# Interface mutations in a nanobody designed against a monoheme cytochrome c

The target was a monoheme cytochrome c from Alteromonadales.

Target sequence: MKKILLTLVAGTLLASTAQAHNFEDAKDAIQYRQSGFSLIAYNFGDMGAMMKGKKPFDAETFAMRAKNVAALSHIPFEGFIDGSDKGDTEALAKVWQDKADFDAKMKTFQENAAILATVAQKGDQAEIKQAFMDTGKSCKGCHDVYKKD

Starting nanobody (numbered sequentially, not by an antibody scheme): QVQLVESGGGLVQAGGSLRLSCAASGRTFSNYAMGWFRQAPGKEREFVAAINRFNGITYYADSVKGRFTISRDNAKNTVYLQMNSLKPEDTAVYYCAALILAIGDDDDAELVSYWGQGTQVTVSS

A model of the two together, with the target as the first chain:
């Protein structure tokens, strides 16, 4: 009498579909874009301080700050994922409702920051002032429409 | 919405002192550079002083350097303008402003997102 007892250990294979995101959740995306904007603001502000003699003007440092602003101008955009209008954020839901306009304003900022990086290397003070103000106005233009009061 | 409410204006004799305050409401005060502009009757609004949000760097118009001091208290959402050695030429309406960034000249007005209602300062001779 040979009973072969097949003990089937039914391992429940849970097929989970892992949906990979750039961020684990909206909180991480919000922190990412806020950190990017803080770095932009520091670099841009340091350029302003040098232009106004609050610290010594160093052409190499000034050009580096402008390159940083230009490179960083692309970074926060990745952090505007769906559903990140909620939580600890100052971004209005309008960013996602008027996405084409938001994208256009971000592109204008990126273009102005690139011009600033170019003219910062030349040392022409009038061109630098104009590019600096144009970049600042593009920051304001987006903030006035898409940032919470 | 951000509201900026100035206080501390008044009448003072030449050589005297006043301290202006600007209380901000709404979104966090620390997200803006803060500044003061002034406008005398029949004149254009002019830059007075500003303080940036990061490192506390301050800017002053040449006409007020050494006499005025700007400071901020982020915990109270308040910016101050200490005005010493006041002159009749300092007579104006003083406006608090919240800016994207201050570089310390009249062009900073182009970067202002929010203006206060103004407070009158009158310096008699």
């Amino acid at each position: 009498m040979k009973k072969i007892l097949l003990t089937l250990v039914a391992g429940t294979l849970l097929a989970s579909t892992a949906q990979a995101h750039n961020f684990e959740d909206a909180k991480d995306a919000i922190q990412y874009r806020q950190s990017g904007f803080s770095l932009i603001a520091y670099n841009f502000g340091d350029m302003g301080a040098m232009m106004k003699g609050k610290k010594p003007f160093d052409a190499e440092t000034f050009a580096m700050r402008a390159k940083n602003v230009a490179a960083l101008s692309h970074i926060p955009f990745e952090g505007f994922i769906d559903g990140s209008d909620k939580g600890d954020t100052e971004a209005l839901a309008k960013v996602w409702q008027d996405k084409a306009d938001f994208d256009a304003k971000m592109k204008t900022f990126q273009e102005n920051a690139a011009i600033l990086a170019t003219v910062a290397q030349k040392g022409d003070q009038a061109e630098i002032k104009q590019a600096f103000m144009d970049t600042g106005k593009s920051c304001k233009g987006c903030h006035d429409v898409y940032k919470k009061d | 919405q951000v509201q900026l409410v100035e206080s501390g204006g008044g009448l003072v004799q030449a050589g005297g002192s006043l301290r202006l305050s600007c209380a901000a409401s709404g979104r966090t005060f620390s997200n803006y550079a803060m500044g003061w502009f002034r406008q005398a009757p029949g004149k254009e609004r002019e830059f007075v002083a500003a303080i940036n949000r990061f490192n506390g760097i301050t800017y002053y118009a040449d006409s007020v350097k050494g006499r005025f001091t700007i400071s901020r208290d982020n915990a109270k959402n308040t910016v101050y303008l200490q005005m010493n050695s006041l002159k009749p030429e300092d007579t104006a309406v003083y406006y608090c402003a919240a800016l994207i960034l201050a570089i310390g000249d009249d062009d900073d007005a182009e970067l202002v997102s929010y203006w206060g209602q103004g407070t009158q300062v009158t310096v008699s001779s």

Nothing was measured in the laboratory; all structures and binding effects were computed.

## Polar positions in the three loops

The first candidate combined Arg27Tyr in CDR1 with Thr58Glu in CDR2, and its predicted grip on the target loosened. Arg27 had rested against target Lys148 and Asp149, with a backbone hydrogen bond to the latter, whereas tyrosine only touched Asp149. Position 58 kept its backbone hydrogen bond to target Lys54. The lost CDR1 contacts may have outweighed any relief of repulsion from Lys148, but the two mutations could not be separated. Neither was kept.

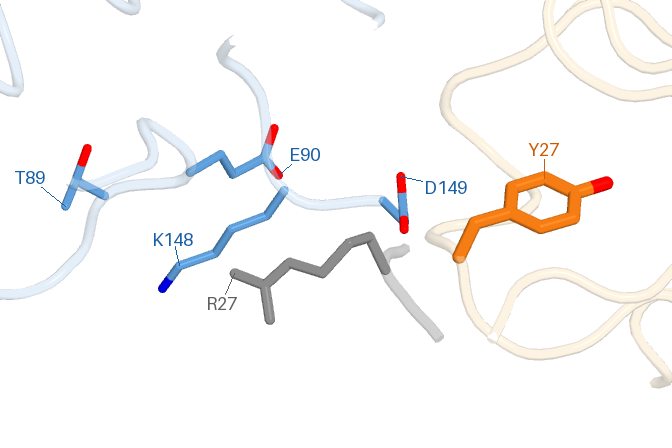
Arg27Tyr near target Glu90, Lys148 and Asp149, with the old side chain gray, the new one orange and target residues blue. These views use one predicted model apiece and draw its polar contacts as dashes; only those that persist from model to model count as bonds in the text.

With Asp105Asn and Glu110Thr together in CDR3, modelled binding fell far below that of the parent sequence. Asp105 had formed salt bridges with target Lys52 and Lys129, and Glu110 with target Lys137. The neutral replacements left no reliable docked structure, suggesting that this lysine-rich surface needed at least one of the acids. Both mutations were discarded.

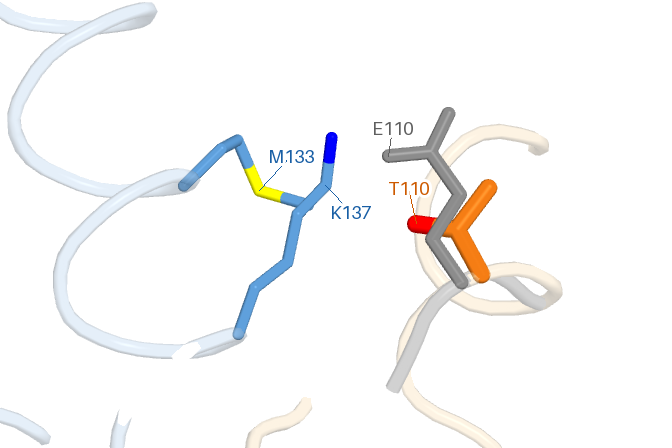
Glu110Thr, laid onto the earlier pose, with target Met133 and Lys137.

## Nonpolar positions in CDR3

Val112Ala was predicted to leave the nanobody less able to bind, and was not retained. Valine and alanine both only grazed target Lys140, so direct contacts did not explain the decline. Valine may instead have supported the shape of the loop.

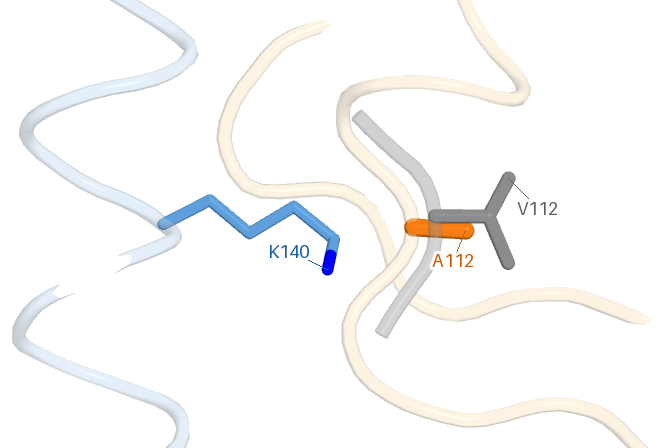
Val112Ala beside target Lys140.

Ile100Pro was flagged for a large possible loss of affinity and set aside. Isoleucine had lain against target Lys140 and His143, while the proline variant could not be placed with confidence. Proline restricts the backbone and lacks an amide hydrogen, so it may have distorted CDR3 as well as removing packing surface.

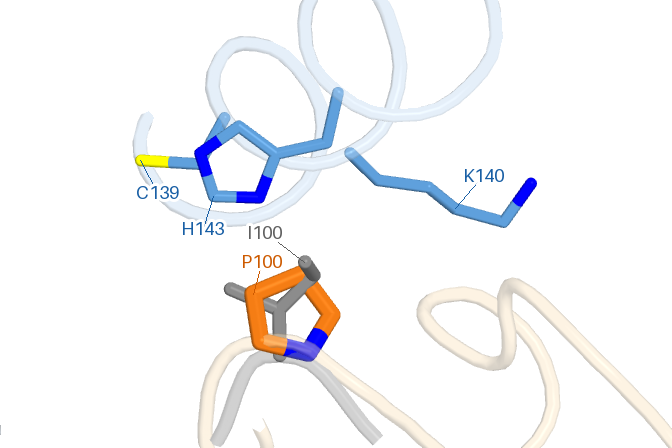
Ile100Pro with target Cys139, Lys140 and His143.

The predicted hold of the Leu111Lys candidate weakened sharply. Leucine had covered Met133, Gly136 and Lys137 on a target helix, and with lysine no dependable complex emerged. A positive charge probably suited neither the nonpolar patch nor the target lysines around it. Leucine stayed.

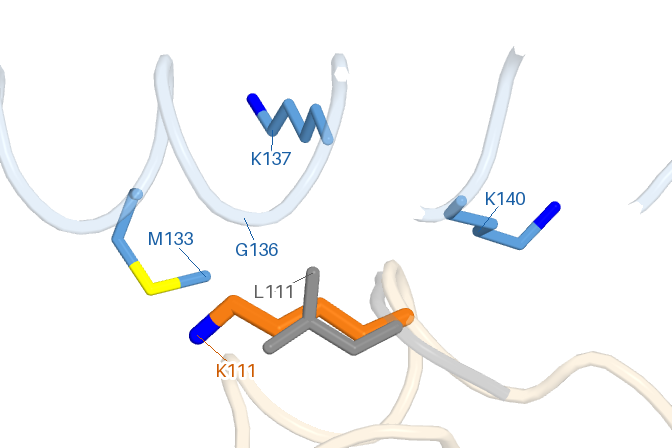
Leu111Lys, overlaid on the earlier pose, with target Met133, Gly136, Lys137 and Lys140.

After Val112Asp, computed binding moved steeply downward, and the mutation was rejected. Although valine had hardly met target Lys140, its replacement left the binding arrangement uncertain. An acid might have seemed a natural partner for that lysine, but this result, like that for alanine, pointed to a structural role for valine.

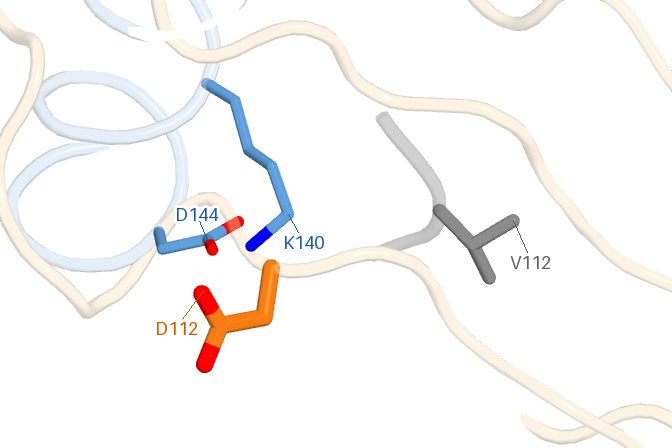
Val112Asp, placed on the earlier pose, near target Lys140 and Asp144.

## Positions across CDR1, CDR2 and CDR3

Gly26Lys in CDR1 was expected to make the nanobody better able to bind, and this candidate became the parent sequence. Glycine had brushed target Asp149, and lysine made no lasting contact. Nearby, however, binder Arg27 now lay against target Glu90 and exchanged its backbone-to-backbone bond with Asp149 for another hydrogen bond to that residue's backbone. Binder Asn31 also reached target Lys147. The benefit was therefore probably indirect, arising from a repositioned loop.

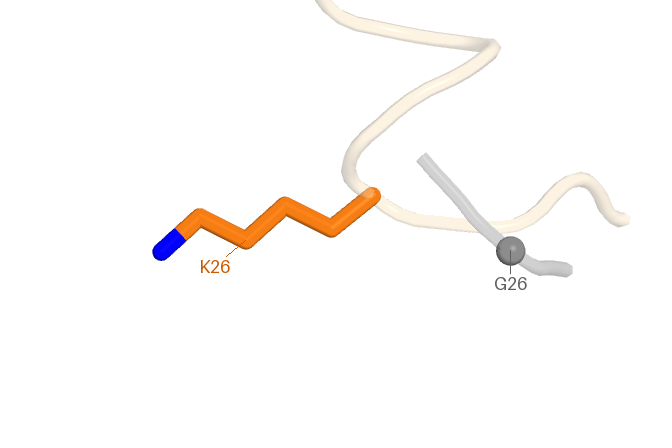
Gly26Lys, with the old binder laid onto the new pose and no target residue close enough to draw.

Tyr59Gln in CDR2, paired with Leu111Glu in CDR3, signalled a severe possible drop in affinity. Tyr59 had leaned on target Lys52 and Lys54, and Leu111 on the patch around target Met133. Replacing both with polar residues gave no trustworthy pose. The loss was consistent with position 111 disfavoring either charge, although Tyr59Gln could also have been responsible. The parent sequence was unchanged.

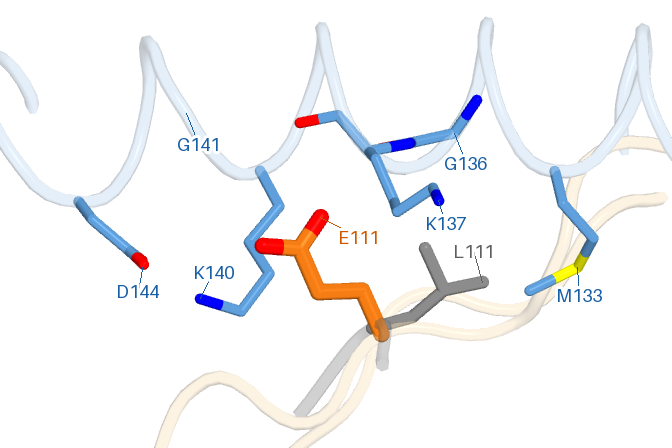
Leu111Glu, superimposed on the earlier pose, with target Met133, Gly136, Lys137 and Lys140.

The next candidate carried Leu101Glu and Ser113Arg in CDR3, and its modelled grip tightened. Glutamate preserved leucine's packing against target Phe44, Gly45 and Phe132. Serine had offered a hydrogen bond to target Asp144, whereas the longer, positively charged arginine formed salt bridges with Asp144 and Asp149. It also lay along target His143 and Lys147 and hydrogen-bonded to their backbones.

Elsewhere on the binder, Tyr32 engaged target His143, Gln3 replaced Val2 against target Asp149, and Arg27 lost some contacts. The arginine network at 113 was the likelier source of the gain, but neither mutation was tested alone. Both entered the parent sequence.

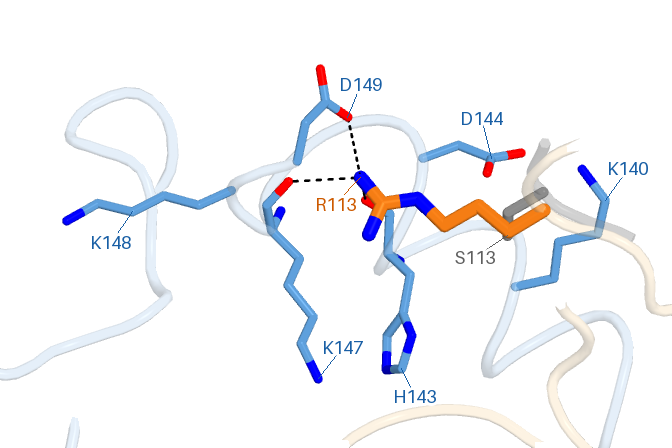
Ser113Arg among target His143, Asp144, Lys147 and Asp149.

## CDR3 along the target helices

Leu111Ile shifted predicted binding far downward and was not adopted. Isoleucine touched the same target residues as leucine, Met133, Gly136 and Lys137, and small shifts elsewhere gave no clear explanation. Because it branches closer to the backbone, it may have fitted the loop or the helix less well. Taken with the charged variants, this suggested a need for leucine's shape as well as its nonpolar character.

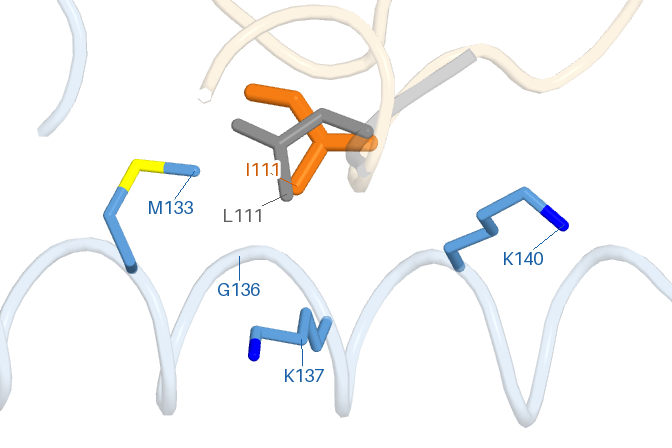
Leu111Ile against target Met133, Gly136 and Lys137.

Asp107Trp was predicted to leave the nanobody much less able to bind. Aspartate had both packed and formed a salt bridge with target Lys129, while the tryptophan candidate had no convincing placement. Loss of the charge pair, the added bulk, or both could have been the cause. Aspartate was retained.

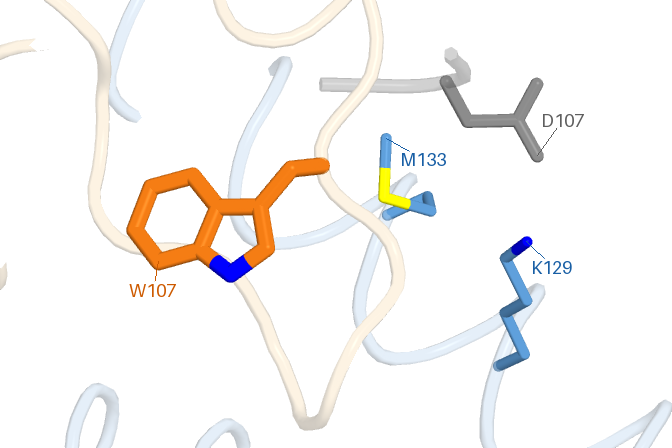
Asp107Trp, laid over the earlier pose, with target Lys129 and Met133.

For Ile100Tyr, the prediction warned of a large affinity loss, and the parent sequence stood. Tyrosine kept contact with target Lys140 and His143 and added a hydrogen bond to Asp144, but no longer reached Cys139. Binder Tyr32 also lost its packing and hydrogen bond with His143. Alongside the proline result, this implied that the site favored isoleucine's aliphatic fit, for which an extra hydrogen bond was no substitute.

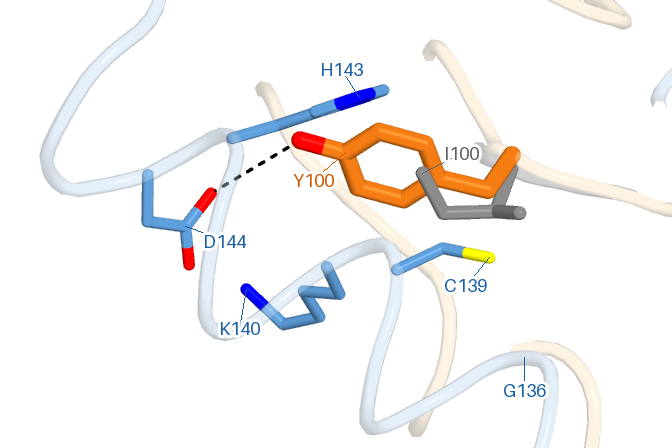
Ile100Tyr with target Cys139, Lys140, His143 and Asp144.

When Asp105Met was combined with Val112Ile, the computed hold slackened greatly. Methionine touched target Lys129 but could not reproduce aspartate's salt bridges with Lys52 and Lys129. Isoleucine kept the backbone hydrogen bond that Val112 by then made with target Lys140. The missing charge was a plausible cause, although position 112 had already proved sensitive to change. Neither mutation went forward.

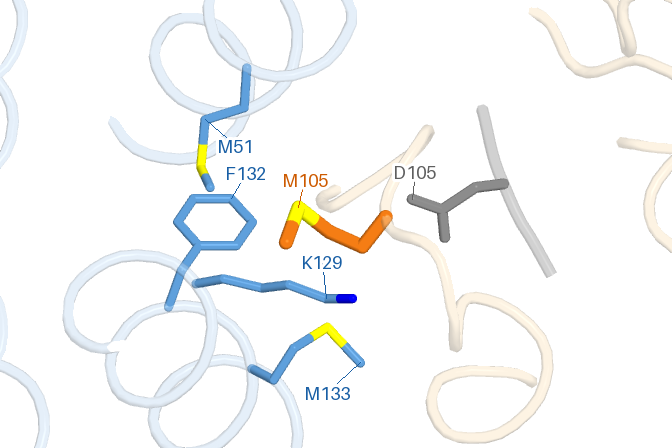
Asp105Met near target Lys129, Phe132 and Met133, with the old binder laid onto the new pose.

Ile103Asn took modelled binding far below the parent sequence and was dropped. Isoleucine had sat between two target helices, touching Gly48, Lys52, Lys129 and Phe132. Asparagine retained only Lys52 and Phe132. A polar amide was probably a poor match for a site lined by an aromatic ring and the hydrocarbon stems of lysines.

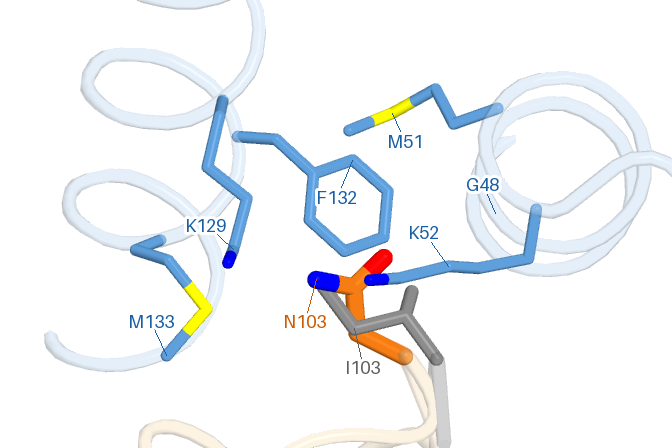
Ile103Asn among target Gly48, Lys52, Lys129 and Phe132.

## Contact residues in CDR2 and CDR1

Phe54Ile in CDR2 was expected to improve the nanobody's ability to bind, and it joined the parent sequence. Both side chains rested on target Ala41 and Tyr42. Binder Glu110 shifted its packing from target Met133 to Lys137, and binder Glu101 lost touch with target Phe132. The smaller residue may have seated more comfortably against the helix, but the contacts did not establish why.

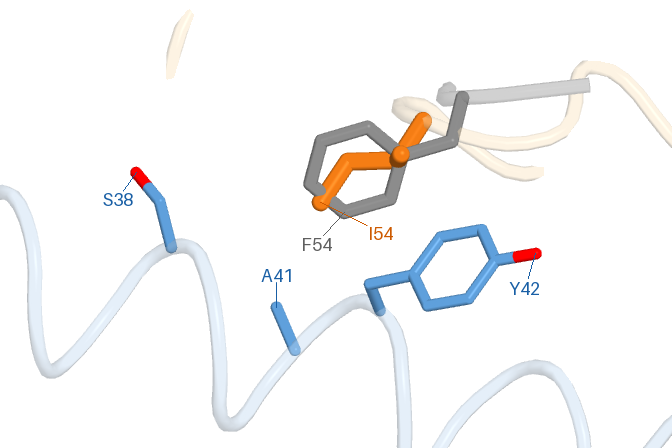
Phe54Ile beside target Ser38, Ala41 and Tyr42.

Arg27Gly in CDR1 raised the possibility of a major affinity loss and was not kept. In this parent sequence, arginine formed a salt bridge with target Glu90, lay against Lys148 and hydrogen-bonded to the backbone of Asp149. Glycine sustained none of these contacts. As the earlier tyrosine candidate had hinted, the position seemed to benefit from a long, positively charged side chain.

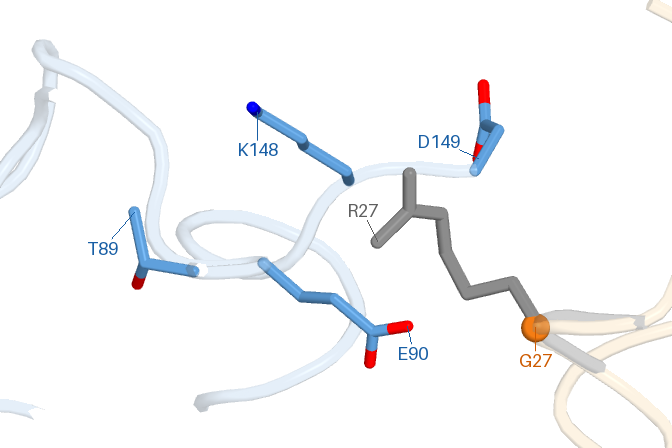
Arg27Gly with target Glu90, Lys148 and Asp149.

With Tyr32Asp, also in CDR1, the predicted grip loosened greatly, and tyrosine was retained. Its ring had packed against target His143, with which it also shared a hydrogen bond, whereas the short aspartate made no stable contact. Binder Arg27 additionally lost its packing against target Glu90 and Lys148, so the disturbance appeared to spread along the loop.

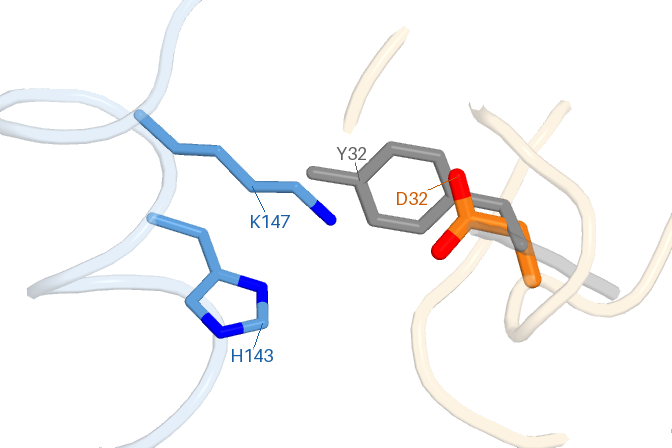
Tyr32Asp near target His143 and Lys147.

## What the target wants from a binder

The best design carried Gly26Lys, Phe54Ile, Leu101Glu and Ser113Arg. Its interface was modelled with confidence, and its predicted binding was far better than that of the starting nanobody.

Final sequence: QVQLVESGGGLVQAGGSLRLSCAASKRTFSNYAMGWFRQAPGKEREFVAAINRINGITYYADSVKGRFTISRDNAKNTVYLQMNSLKPEDTAVYYCAALIEAIGDDDDAELVRYWGQGTQVTVSS

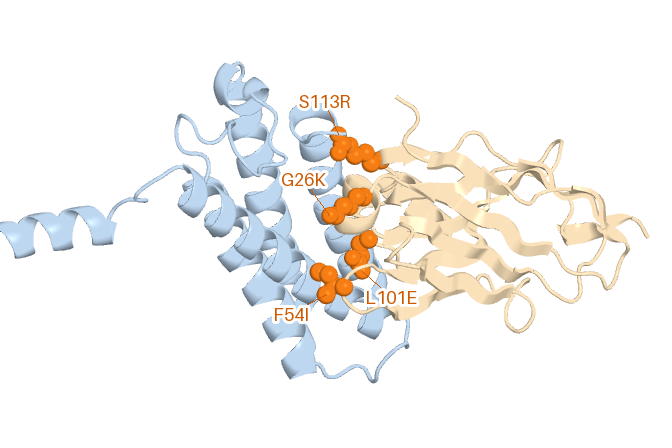
The final complex, with the target pale blue, the binder pale orange and side chains that differ from the start shown as orange spheres.

The predictions favored closely fitting aliphatic residues against the target helices: binder Ile100 at Cys139, Lys140 and His143, Ile103 at Gly48, Lys52 and Phe132, Leu111 at Met133, Gly136 and Lys137, and Ile54 at Ala41 and Tyr42. Around them, they favored binder acids facing target lysines, with Asp105 at Lys52 and Lys129, Asp107 at Lys129 and Glu110 at Lys137. Of these acids, only Asp107 was tested alone.

Near the target's C-terminal end and Glu90, the preference was for reach and hydrogen bonding. Binder Arg113 paired with Asp144 and Asp149, Arg27 with Glu90, and Tyr32 with His143, while Lys26 appeared to help indirectly.

The predictions argued against removing the acids at 105, 107 and 110, placing polar residues at 103 or 111, putting proline or tyrosine at 100, and shortening Arg27 or Tyr32. They also discouraged seemingly mild changes at Leu111 and Val112, where preserving the same target contacts was not enough to preserve modelled binding.